Student: The target is a right-handed beta helix domain-containing protein from Microcoleaceae: MDGEGILMQECCGGTTVKNVMIKNNQGNAYIGLYKVQEINHATIENNQILGSDIFVMADTNNQPYRMNQVKIINNQVSGNILAKASLGGQGNEISGNRGNQGGKLEYSCSIEVNNNSGFNTQPCFPLR

The starting antibody Fv is: VH: QVQLQQSGPELVRPGVSVKISCKGSGYTFTDYAMHWVKQSHAESLEWIGVIDPDDGDTNYNQKFKDKATMTVDISSSTAYLELARLTSEDSAIYYCARGFENEDFLEYWGQGTLVTVSS VL: DIVMTQTPKFLLVSAGDKVTITCKASQSVSFYLTWYQQKPGQSPKLLIYYFFDRLTGVPDRFTGSGYGTDFTFTISTVQAEDLAVYFCQQSNSKPLTFGGGTKVEIK

Predicted starting complex, target first:
Amino acid sequence: MDGEGILMQECCGGTTVKNVMIKNNQGNAYIGLYKVQEINHATIENNQILGSDIFVMADTNNQPYRMNQVKIINNQVSGNILAKASLGGQGNEISGNRGNQGGKLEYSCSIEVNNNSGFNTQPCFPLR
Amino acid sequence: QVQLQQSGPELVRPGVSVKISCKGSGYTFTDYAMHWVKQSHAESLEWIGVIDPDDGDTNYNQKFKDKATMTVDISSSTAYLELARLTSEDSAIYYCARGFENEDFLEYWGQGTLVTVSS
Amino acid sequence: DIVMTQTPKFLLVSAGDKVTITCKASQSVSFYLTWYQQKPGQSPKLLIYYFFDRLTGVPDRFTGSGYGTDFTFTISTVQAEDLAVYFCQQSNSKPLTFGGGTKVEIK
């Protein structure tokens, strides 16, 4: 448990990520999806991430991309939460997450954000 | 195209103050924060601070809070760095730099202003 | 303040060699790490920023990797024009801090 976590996909271009579920985990490694072309249906729910971040980023190499049906819900995260897709998308949500005032919450303006606490909230990223 | 043009080199005696200018062109000056960076030698970069030209809000590296004063003149699209009571330890190249969009990584840099403090 | 420790301080390499530069943060900076190149007599130039994205026009031989406290910058096949000092910089928290630089020379 200590020093272990879920490292999701590090991908260098050309990949669409589909149907990812990361639920009910505990650890200190980050949970992340990044450097992919598109993200369609990813749920990160009820995880305890101590000393690390959650991030979901569709954009890569300054190329804007879309995400759809991405849910980051009910996690306990001592680090940052970042969700970015400069072309926007539908059905995306960051809700019910709890921090410890040590991390930032950053997100694209197209994402629905509700009932998160314990983060240093930033202005959302406008669509491109 | 974005350009940051700095004032020329300064050779001054200890105890004098200097004011360095950085004129921004090719973009809307008030939309981006301006950073200042000191380079004492080839392998020593230090962040001095950042100023938001829209409201003049500043954030200083504590190390430079009593040495440096950042200001802007929106009408001329120019940022200024004033260095007070110079000593030989202030001899360096000083850069202005603008972030990419609203981020704190520095995409555009001025050409640098050499300040030499000699007795 | 977050201290960025950069190694090595100096590399002498041949054209075509792989260059690897390491940057270690005194505390986590997540992915908020940037790499700059400074050629002799020039201002620093941004190469790689957050999540190791390359700025437009930067060749793909320049790459970055890492997370948290341990970061790596690589030039896969160094060319003569890559002679420069390379710096990492964190922007997870203010004050922004730079690594001590790595001078790369081509023999």
């Amino acid at each position: 448990m200590d020093g272990e976590g879920i490292l999701m996909q590090e991908c260098c271009g050309g990949t669409t990520v589909k149907n990812v579920m990361i639920k009910n985990n505990q650890g200190n490694a980050y949970i992340g999806l990044y450097k992919v072309q598109e993200i369609n249906h990813a749920t990160i729910e009820n995880n305890q991430i101590l000393g690390s971040d959650i991030f979901v980023m569709a954009d890569t190499n300054n190329q804007p991309y879309r995400m759809n049906q991405v849910k980051i819900i009910n996690n306990q995260v001592s680090g940052n939460i970042l969700a970015k897709a400069s072309l926007g998308g539908q059905g995306n949500e960051i809700s019910g997450n709890r921090g410890n005032q040590g991390g930032k919450l950053e997100y694209s303006c197209s994402i629905e954000v509700n009932n998160n606490s314990g983060f240093n909230t930033q202005p959302c990223f406008p669509l491109r | 195209q974005v350009q940051l043009q700095q004032s020329g080199p300064e050779l001054v005696r200890p105890g004098v103050s200097v004011k360095i200018s950085c004129k921004g062109s090719g973009y809307t000056f008030t939309d981006y924060a301006m950073h200042w960076v000191k380079q004492s030698h080839a392998e020593s970069l230090e962040w001095i601070g950042v100023i938001d030209p829209d409201d003049g809000d500043t954030n200083y590296n504590q190390k430079f809070k009593d040495k440096a004063t950042m200001t802007v003149d929106i009408s001329s699209s120019t940022a200024y760095l004033e260095l007070a009571r110079l000593t030989s330890e202030d001899s360096a190249i000083y850069y202005c730099a603008r972030g990419f969009e609203n981020e704190d990584f520095l995409e555009y840099w001025g050409q640098g202003t050499l300040v030499t403090v000699s007795s | 303040d977050i201290v960025m420790t950069q190694t090595p301080k100096f590399l002498l390499v041949s054209a075509g060699d792989k260059v690897t530069i390491t940057c270690k943060a005194s505390q986590s900076v997540s992915f908020y790490l940037t790499w700059y190149q400074q050629k002799p007599g020039q201002s620093p130039k941004l190469l790689i920023y957050y999540f190791f994205d390359r700025l437009t026009g930067v060749p793909d031989r320049f790459t970055g990797s890492g997370y948290g406290t341990d970061f790596t910058f690589t030039i896969s096949t160094v060319q003569a024009e890559d002679l420069a000092v390379y710096f990492c910089q964190q922007s997870n928290s203010k004050p922004l801090t730079f690594g001590g630089g790595t001078k790369v020379e081509i023999k």

Where do they meet?

Tutor: On a face of strands and loops, where target Phe55, Met57 and Leu82 lie among charged residues such as Asp53, Lys84 and Glu106. Everything said here about binding, structures and outcomes alike, is computed rather than measured. HC and LC mark the antibody's heavy and light chains, each numbered sequentially; unmarked residues are the target's. Each candidate is built on and compared with the reference, the best design so far.

Student: What does HC E103I + LC L55H do?

Tutor: HC Glu103 grazes Phe125, and LC Leu55 has no lasting contact. The pair is predicted to be very helpful and becomes the reference. HC Ile103 rests against Phe125, LC His55 brushes Arg128, and the pose shifts. A greasy side chain probably suits that ring better than a carboxylate, though either replacement could be responsible.

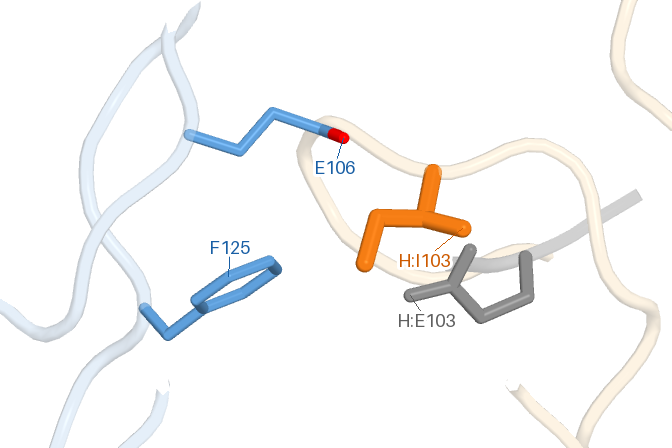
HC E103I near Glu106 and Phe125, with the old side chain gray, the new one orange and target residues blue. Dashes in these pictures mark polar contacts in a single prediction; the description keeps to bonds found in a majority of the models.

Student: And LC F31I + LC Y49P?

Tutor: LC Phe31 lies against Asp53, Phe55, Asn80 and Leu82; framework LC Tyr49 hydrogen-bonds to Lys84. This is predicted to be severely deleterious, and no reliable pose emerges. Isoleucine may cover too little surface, or proline may distort the backbone.

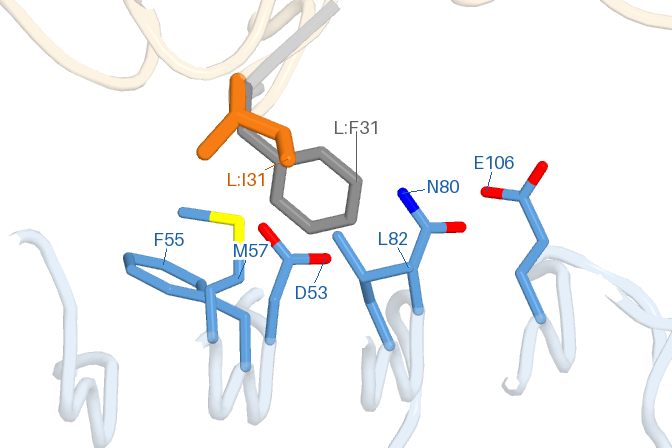
LC F31I beside Asp53, Phe55, Asn80 and Leu82.

Student: How about LC F52W + LC D53L?

Tutor: LC Phe52 touches Tyr34, Lys35 and Met57. LC Asp53 bonds to Thr60 and Lys84 but sits near the like-charged Asp59. The candidate is predicted to be beneficial, so both replacements stay. LC Trp52 extends to Ala58 and Asp59, while LC Leu53 meets Met57 and Lys84. Broader packing and relief from repulsion plausibly outweigh the lost salt bridge.

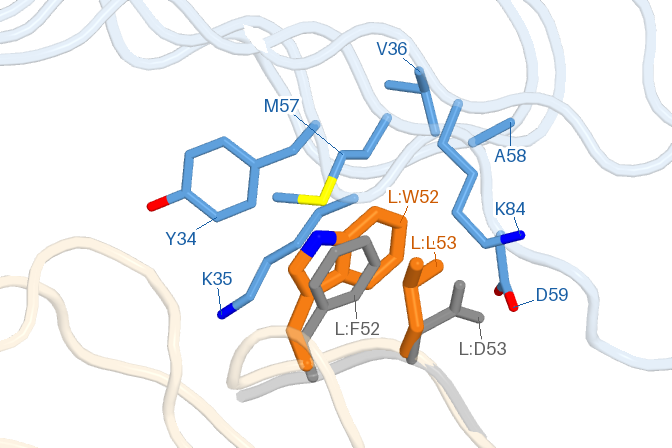
LC F52W + LC D53L among Tyr34, Met57, Asp59 and Lys84.

Student: What about LC Y50R + LC R54N?

Tutor: LC Tyr50 spans Met57, Leu82, Lys84 and Phe125; LC Arg54 pairs with Asp59 and bonds through its backbone to Thr60. Together the replacements are predicted to be very harmful. LC Arg50 gains a salt bridge to Glu106 but keeps only Leu82 of its old partners, and LC Asn54 merely skims the target. The new bridge apparently cannot repay those losses.

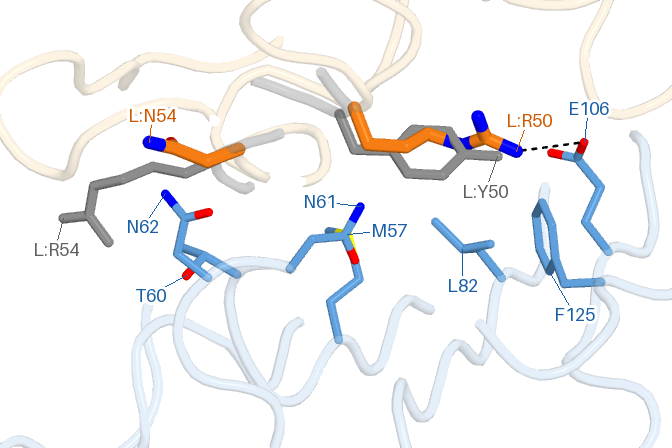
LC Y50R + LC R54N near Thr60, Leu82 and Glu106.

Student: What happens with LC Y32N + LC F51M?

Tutor: LC Tyr32 leans on Glu106 and hydrogen-bonds to it; LC Phe51 contacts Tyr34, Phe55 and Met57. The change is predicted to be deleterious. LC Asn32 only brushes Asn80, and LC Met51 gives up Met57. Either loss could matter, even though LC Tyr50 now bonds to Glu106.

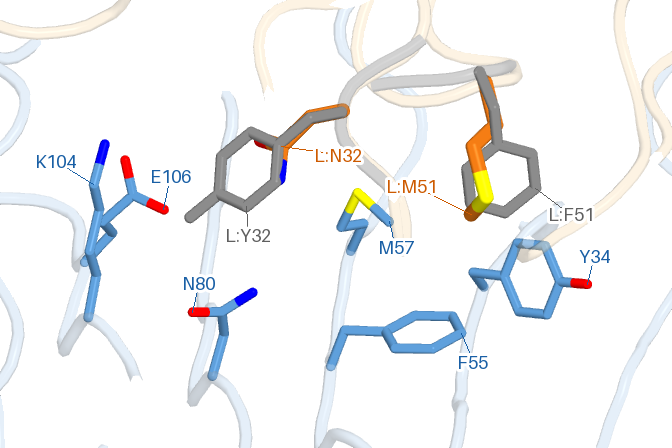
LC Y32N + LC F51M near Tyr34, Phe55, Asn80 and Glu106.

Student: And HC E101K + LC Y50F?

Tutor: HC Glu101 touches Pro126 and forms a salt bridge with Arg128, while LC Tyr50 covers the patch around Leu82. This one is predicted to be neutral, leaving the reference unchanged. HC Lys101 has no stable partner, and LC Phe50 retains Met57 and Leu82. Both the bridge and the hydroxyl seem dispensable here.

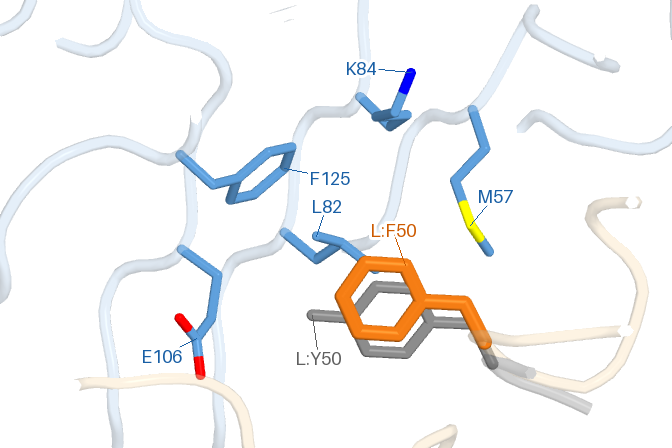
LC Y50F by Met57, Leu82, Lys84 and Phe125.

Student: How does LC S30H + LC W52H fare?

Tutor: LC Ser30 hydrogen-bonds to Asp53 and Asn80; LC Trp52 stretches from Tyr34 to Asp59. The histidines are predicted to be harmful. LC His30 holds Asp53 but loses Asn80, and LC His52 falls short of Ala58 and Asp59. Side-chain size may be the trouble at either position.

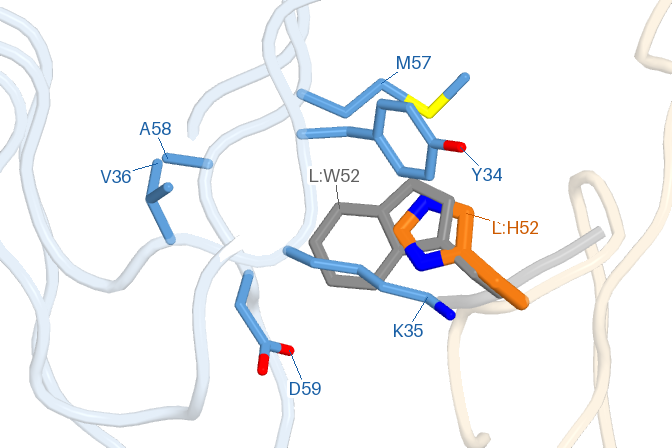
LC W52H alongside Tyr34, Lys35, Met57 and Asp59.

Student: What of HC F100T + LC F31D?

Tutor: HC Phe100 rests on Arg128, and LC Phe31 on the patch around Phe55. Replacing both is predicted to be strongly deleterious, with no trustworthy placement of the antibody. Besides removing rings, it would likely put a negative charge beside Asp53.

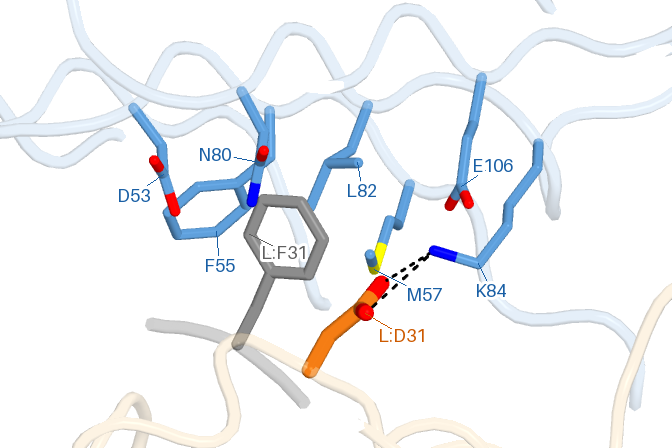
LC F31D next to Asp53, Phe55 and Leu82.

Student: And LC Y32R + LC F51W?

Tutor: LC Tyr32 holds Glu106, and LC Phe51 adjoins Tyr34, Phe55 and Met57. The combination is predicted to be highly harmful. LC Arg32 bridges to Glu106 but approaches the positive Lys104. LC Trp51 keeps the same partners, while LC Tyr50 loses Met57 and Lys84. Repulsion or crowding could explain it.

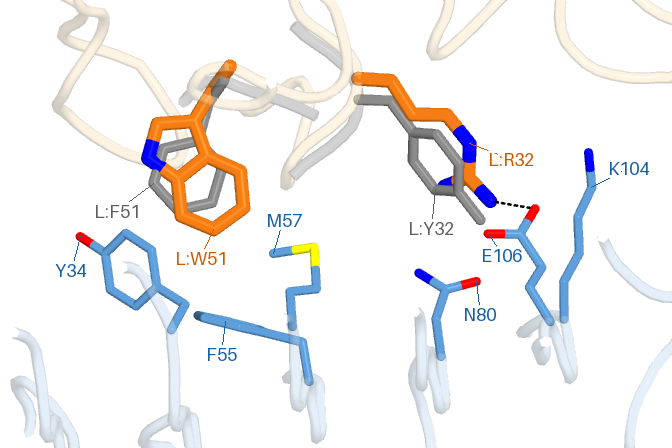
LC Y32R + LC F51W near Phe55, Met57, Lys104 and Glu106.

Student: Suppose it is LC Y32R + LC N92Y?

Tutor: LC Tyr32 again starts on Glu106, and LC Asn92 just reaches Asn80. This too is predicted to be very deleterious. LC Tyr92 finds no consistent contact; LC Arg32 bonds to Asn80 and Glu106, still near Lys104. Suspicion falls on the shared arginine, although it never appears alone.

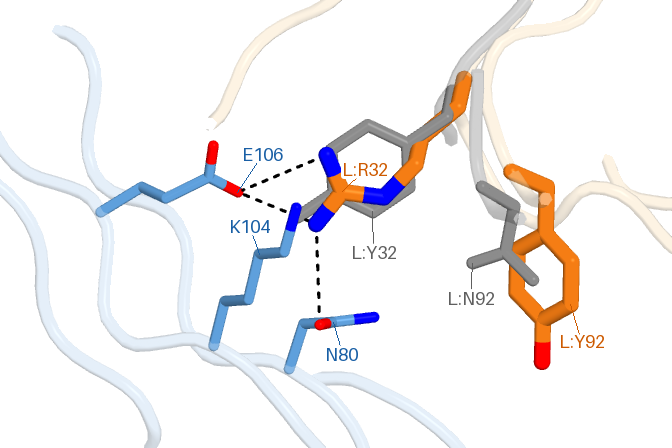
LC Y32R + LC N92Y near Asn80, Lys104 and Glu106.

Student: What about LC S30T + LC F51T?

Tutor: LC Ser30 links Asp53 and Asn80, and LC Phe51 sits against Tyr34, Phe55 and Met57. The threonines are predicted to be severely harmful, and the pose becomes uncertain. Their short, branched shape might crowd the first position or underfill the second.

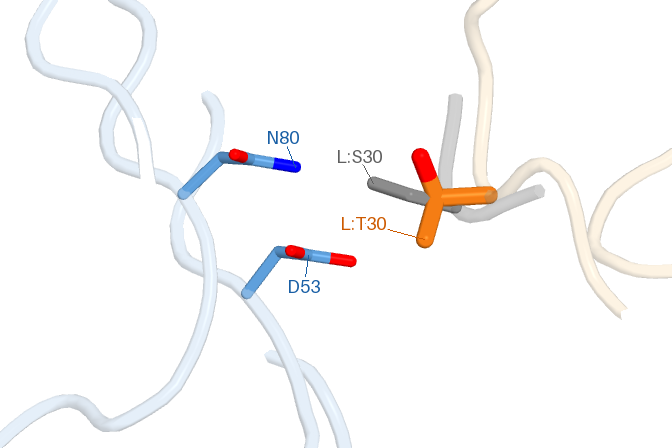
LC S30T beside Asp53 and Asn80.

Student: And LC Y32L + LC Y50L?

Tutor: The first tyrosine engages Glu106; the second, Met57, Leu82, Lys84 and Phe125. Exchanging them is predicted to be deleterious by a wide margin. LC Leu32 only skirts Asn80 and Lys104, and LC Leu50 misses Phe125. Since phenylalanine at LC 50 also misses Phe125 without evident cost, losing the grip on Glu106 or the rings themselves seems the likelier cause.

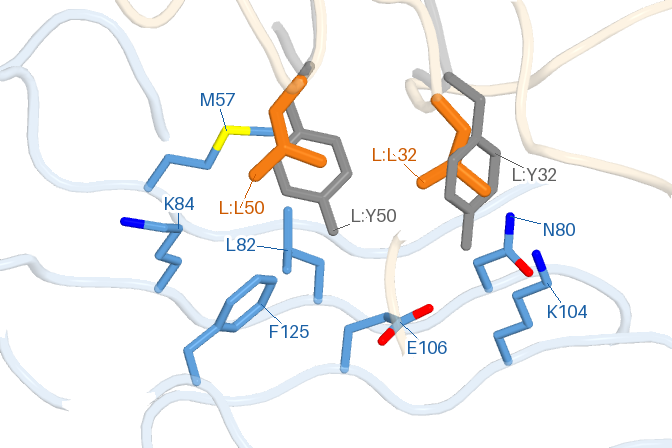
LC Y32L + LC Y50L around Leu82, Lys104, Glu106 and Phe125.

Student: What comes of HC E101L + LC L53E?

Tutor: HC Glu101 meets Pro126 and Arg128; LC Leu53 meets Met57 and Lys84. The result is predicted to be harmful. HC Leu101 disengages, and LC Glu53 bonds to Thr60 and Lys84 but abandons Met57. Losing the Arg128 bridge was tolerated earlier, which suggests LC 53 prefers nonpolar packing.

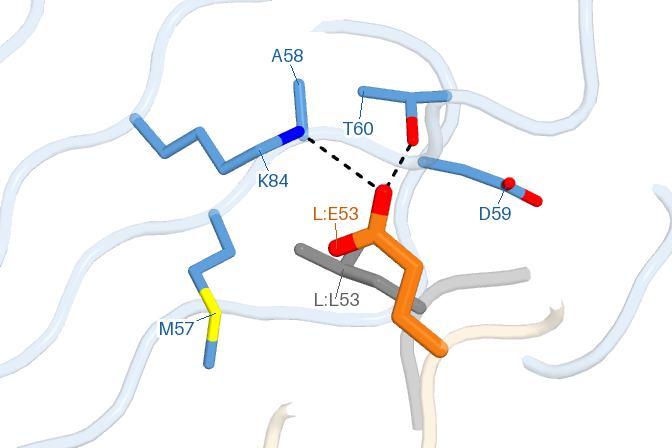
LC L53E near Met57, Asp59, Thr60 and Lys84.

Student: How about LC F31M + LC Y32H?

Tutor: LC Phe31 touches Asp53, Phe55, Asn80 and Leu82, and LC Tyr32 bonds to Glu106. These replacements are predicted to be deleterious. LC Met31 loses Asn80, but LC His32 preserves the Glu106 bond. So little changes that the contacts hardly explain the outcome.

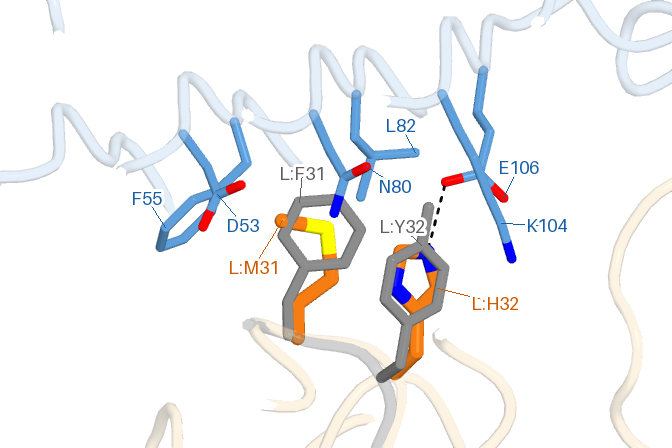
LC F31M + LC Y32H by Asp53, Phe55, Asn80 and Glu106.

Student: And HC I103R + LC F51M?

Tutor: HC Ile103 lies on Phe125, and LC Phe51 on Tyr34, Phe55 and Met57. The pair is predicted to be helpful and becomes the reference. HC Arg103 keeps Phe125 while adding a salt bridge to Glu106 and a hydrogen bond to the Pro123 backbone. LC Met51 releases Met57, and LC Ser65 and LC Gly66 now reach Lys35 and Tyr34, respectively. Arginine's combination of packing and charge is a plausible cause, but its share is not isolated.

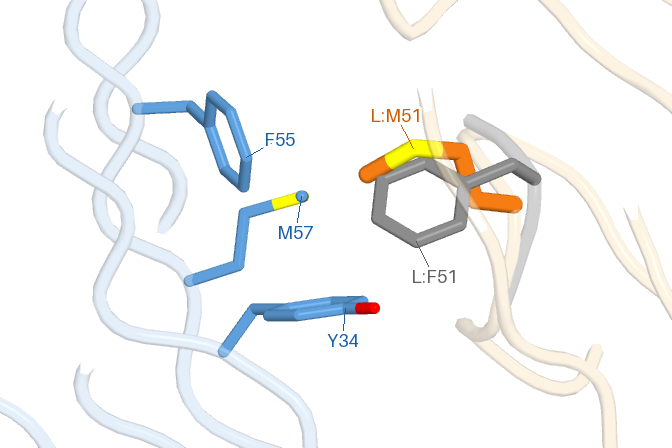
LC F51M against Tyr34, Phe55 and Met57.

Student: Which design is best overall?

Tutor: That last one, predicted to be far better than the start, with a confidently modelled interface. It carries HC E103R + LC F51M + LC F52W + LC D53L + LC L55H: VH: QVQLQQSGPELVRPGVSVKISCKGSGYTFTDYAMHWVKQSHAESLEWIGVIDPDDGDTNYNQKFKDKATMTVDISSSTAYLELARLTSEDSAIYYCARGFENRDFLEYWGQGTLVTVSS VL: DIVMTQTPKFLLVSAGDKVTITCKASQSVSFYLTWYQQKPGQSPKLLIYYMWLRHTGVPDRFTGSGYGTDFTFTISTVQAEDLAVYFCQQSNSKPLTFGGGTKVEIK

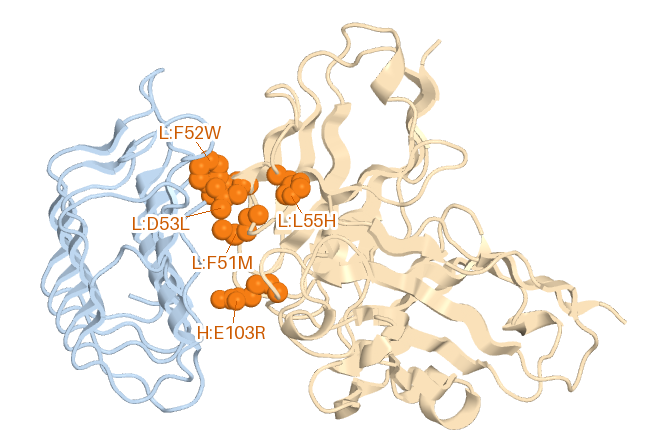
The final complex, target pale blue and binder pale orange, with side chains that differ from the start as orange spheres.

Student: So what does this target want?

Tutor: The predictions favor a largely aromatic light-chain surface over Tyr34, Phe55, Met57 and Leu82: phenylalanine at LC 31, tyrosine or phenylalanine at LC 50, methionine or phenylalanine at LC 51, tryptophan at LC 52 and leucine at LC 53. Around it, they favor hydrogen bonds from LC Ser30 and framework LC Tyr67 to Asp53 and from LC Tyr32 to Glu106, with HC Arg103 reaching both Glu106 and Phe125.

Although the evidence comes from paired replacements, they argue against acids at LC 31 or LC 53, arginine at LC 32 near Lys104, and trading broad packing for a salt bridge.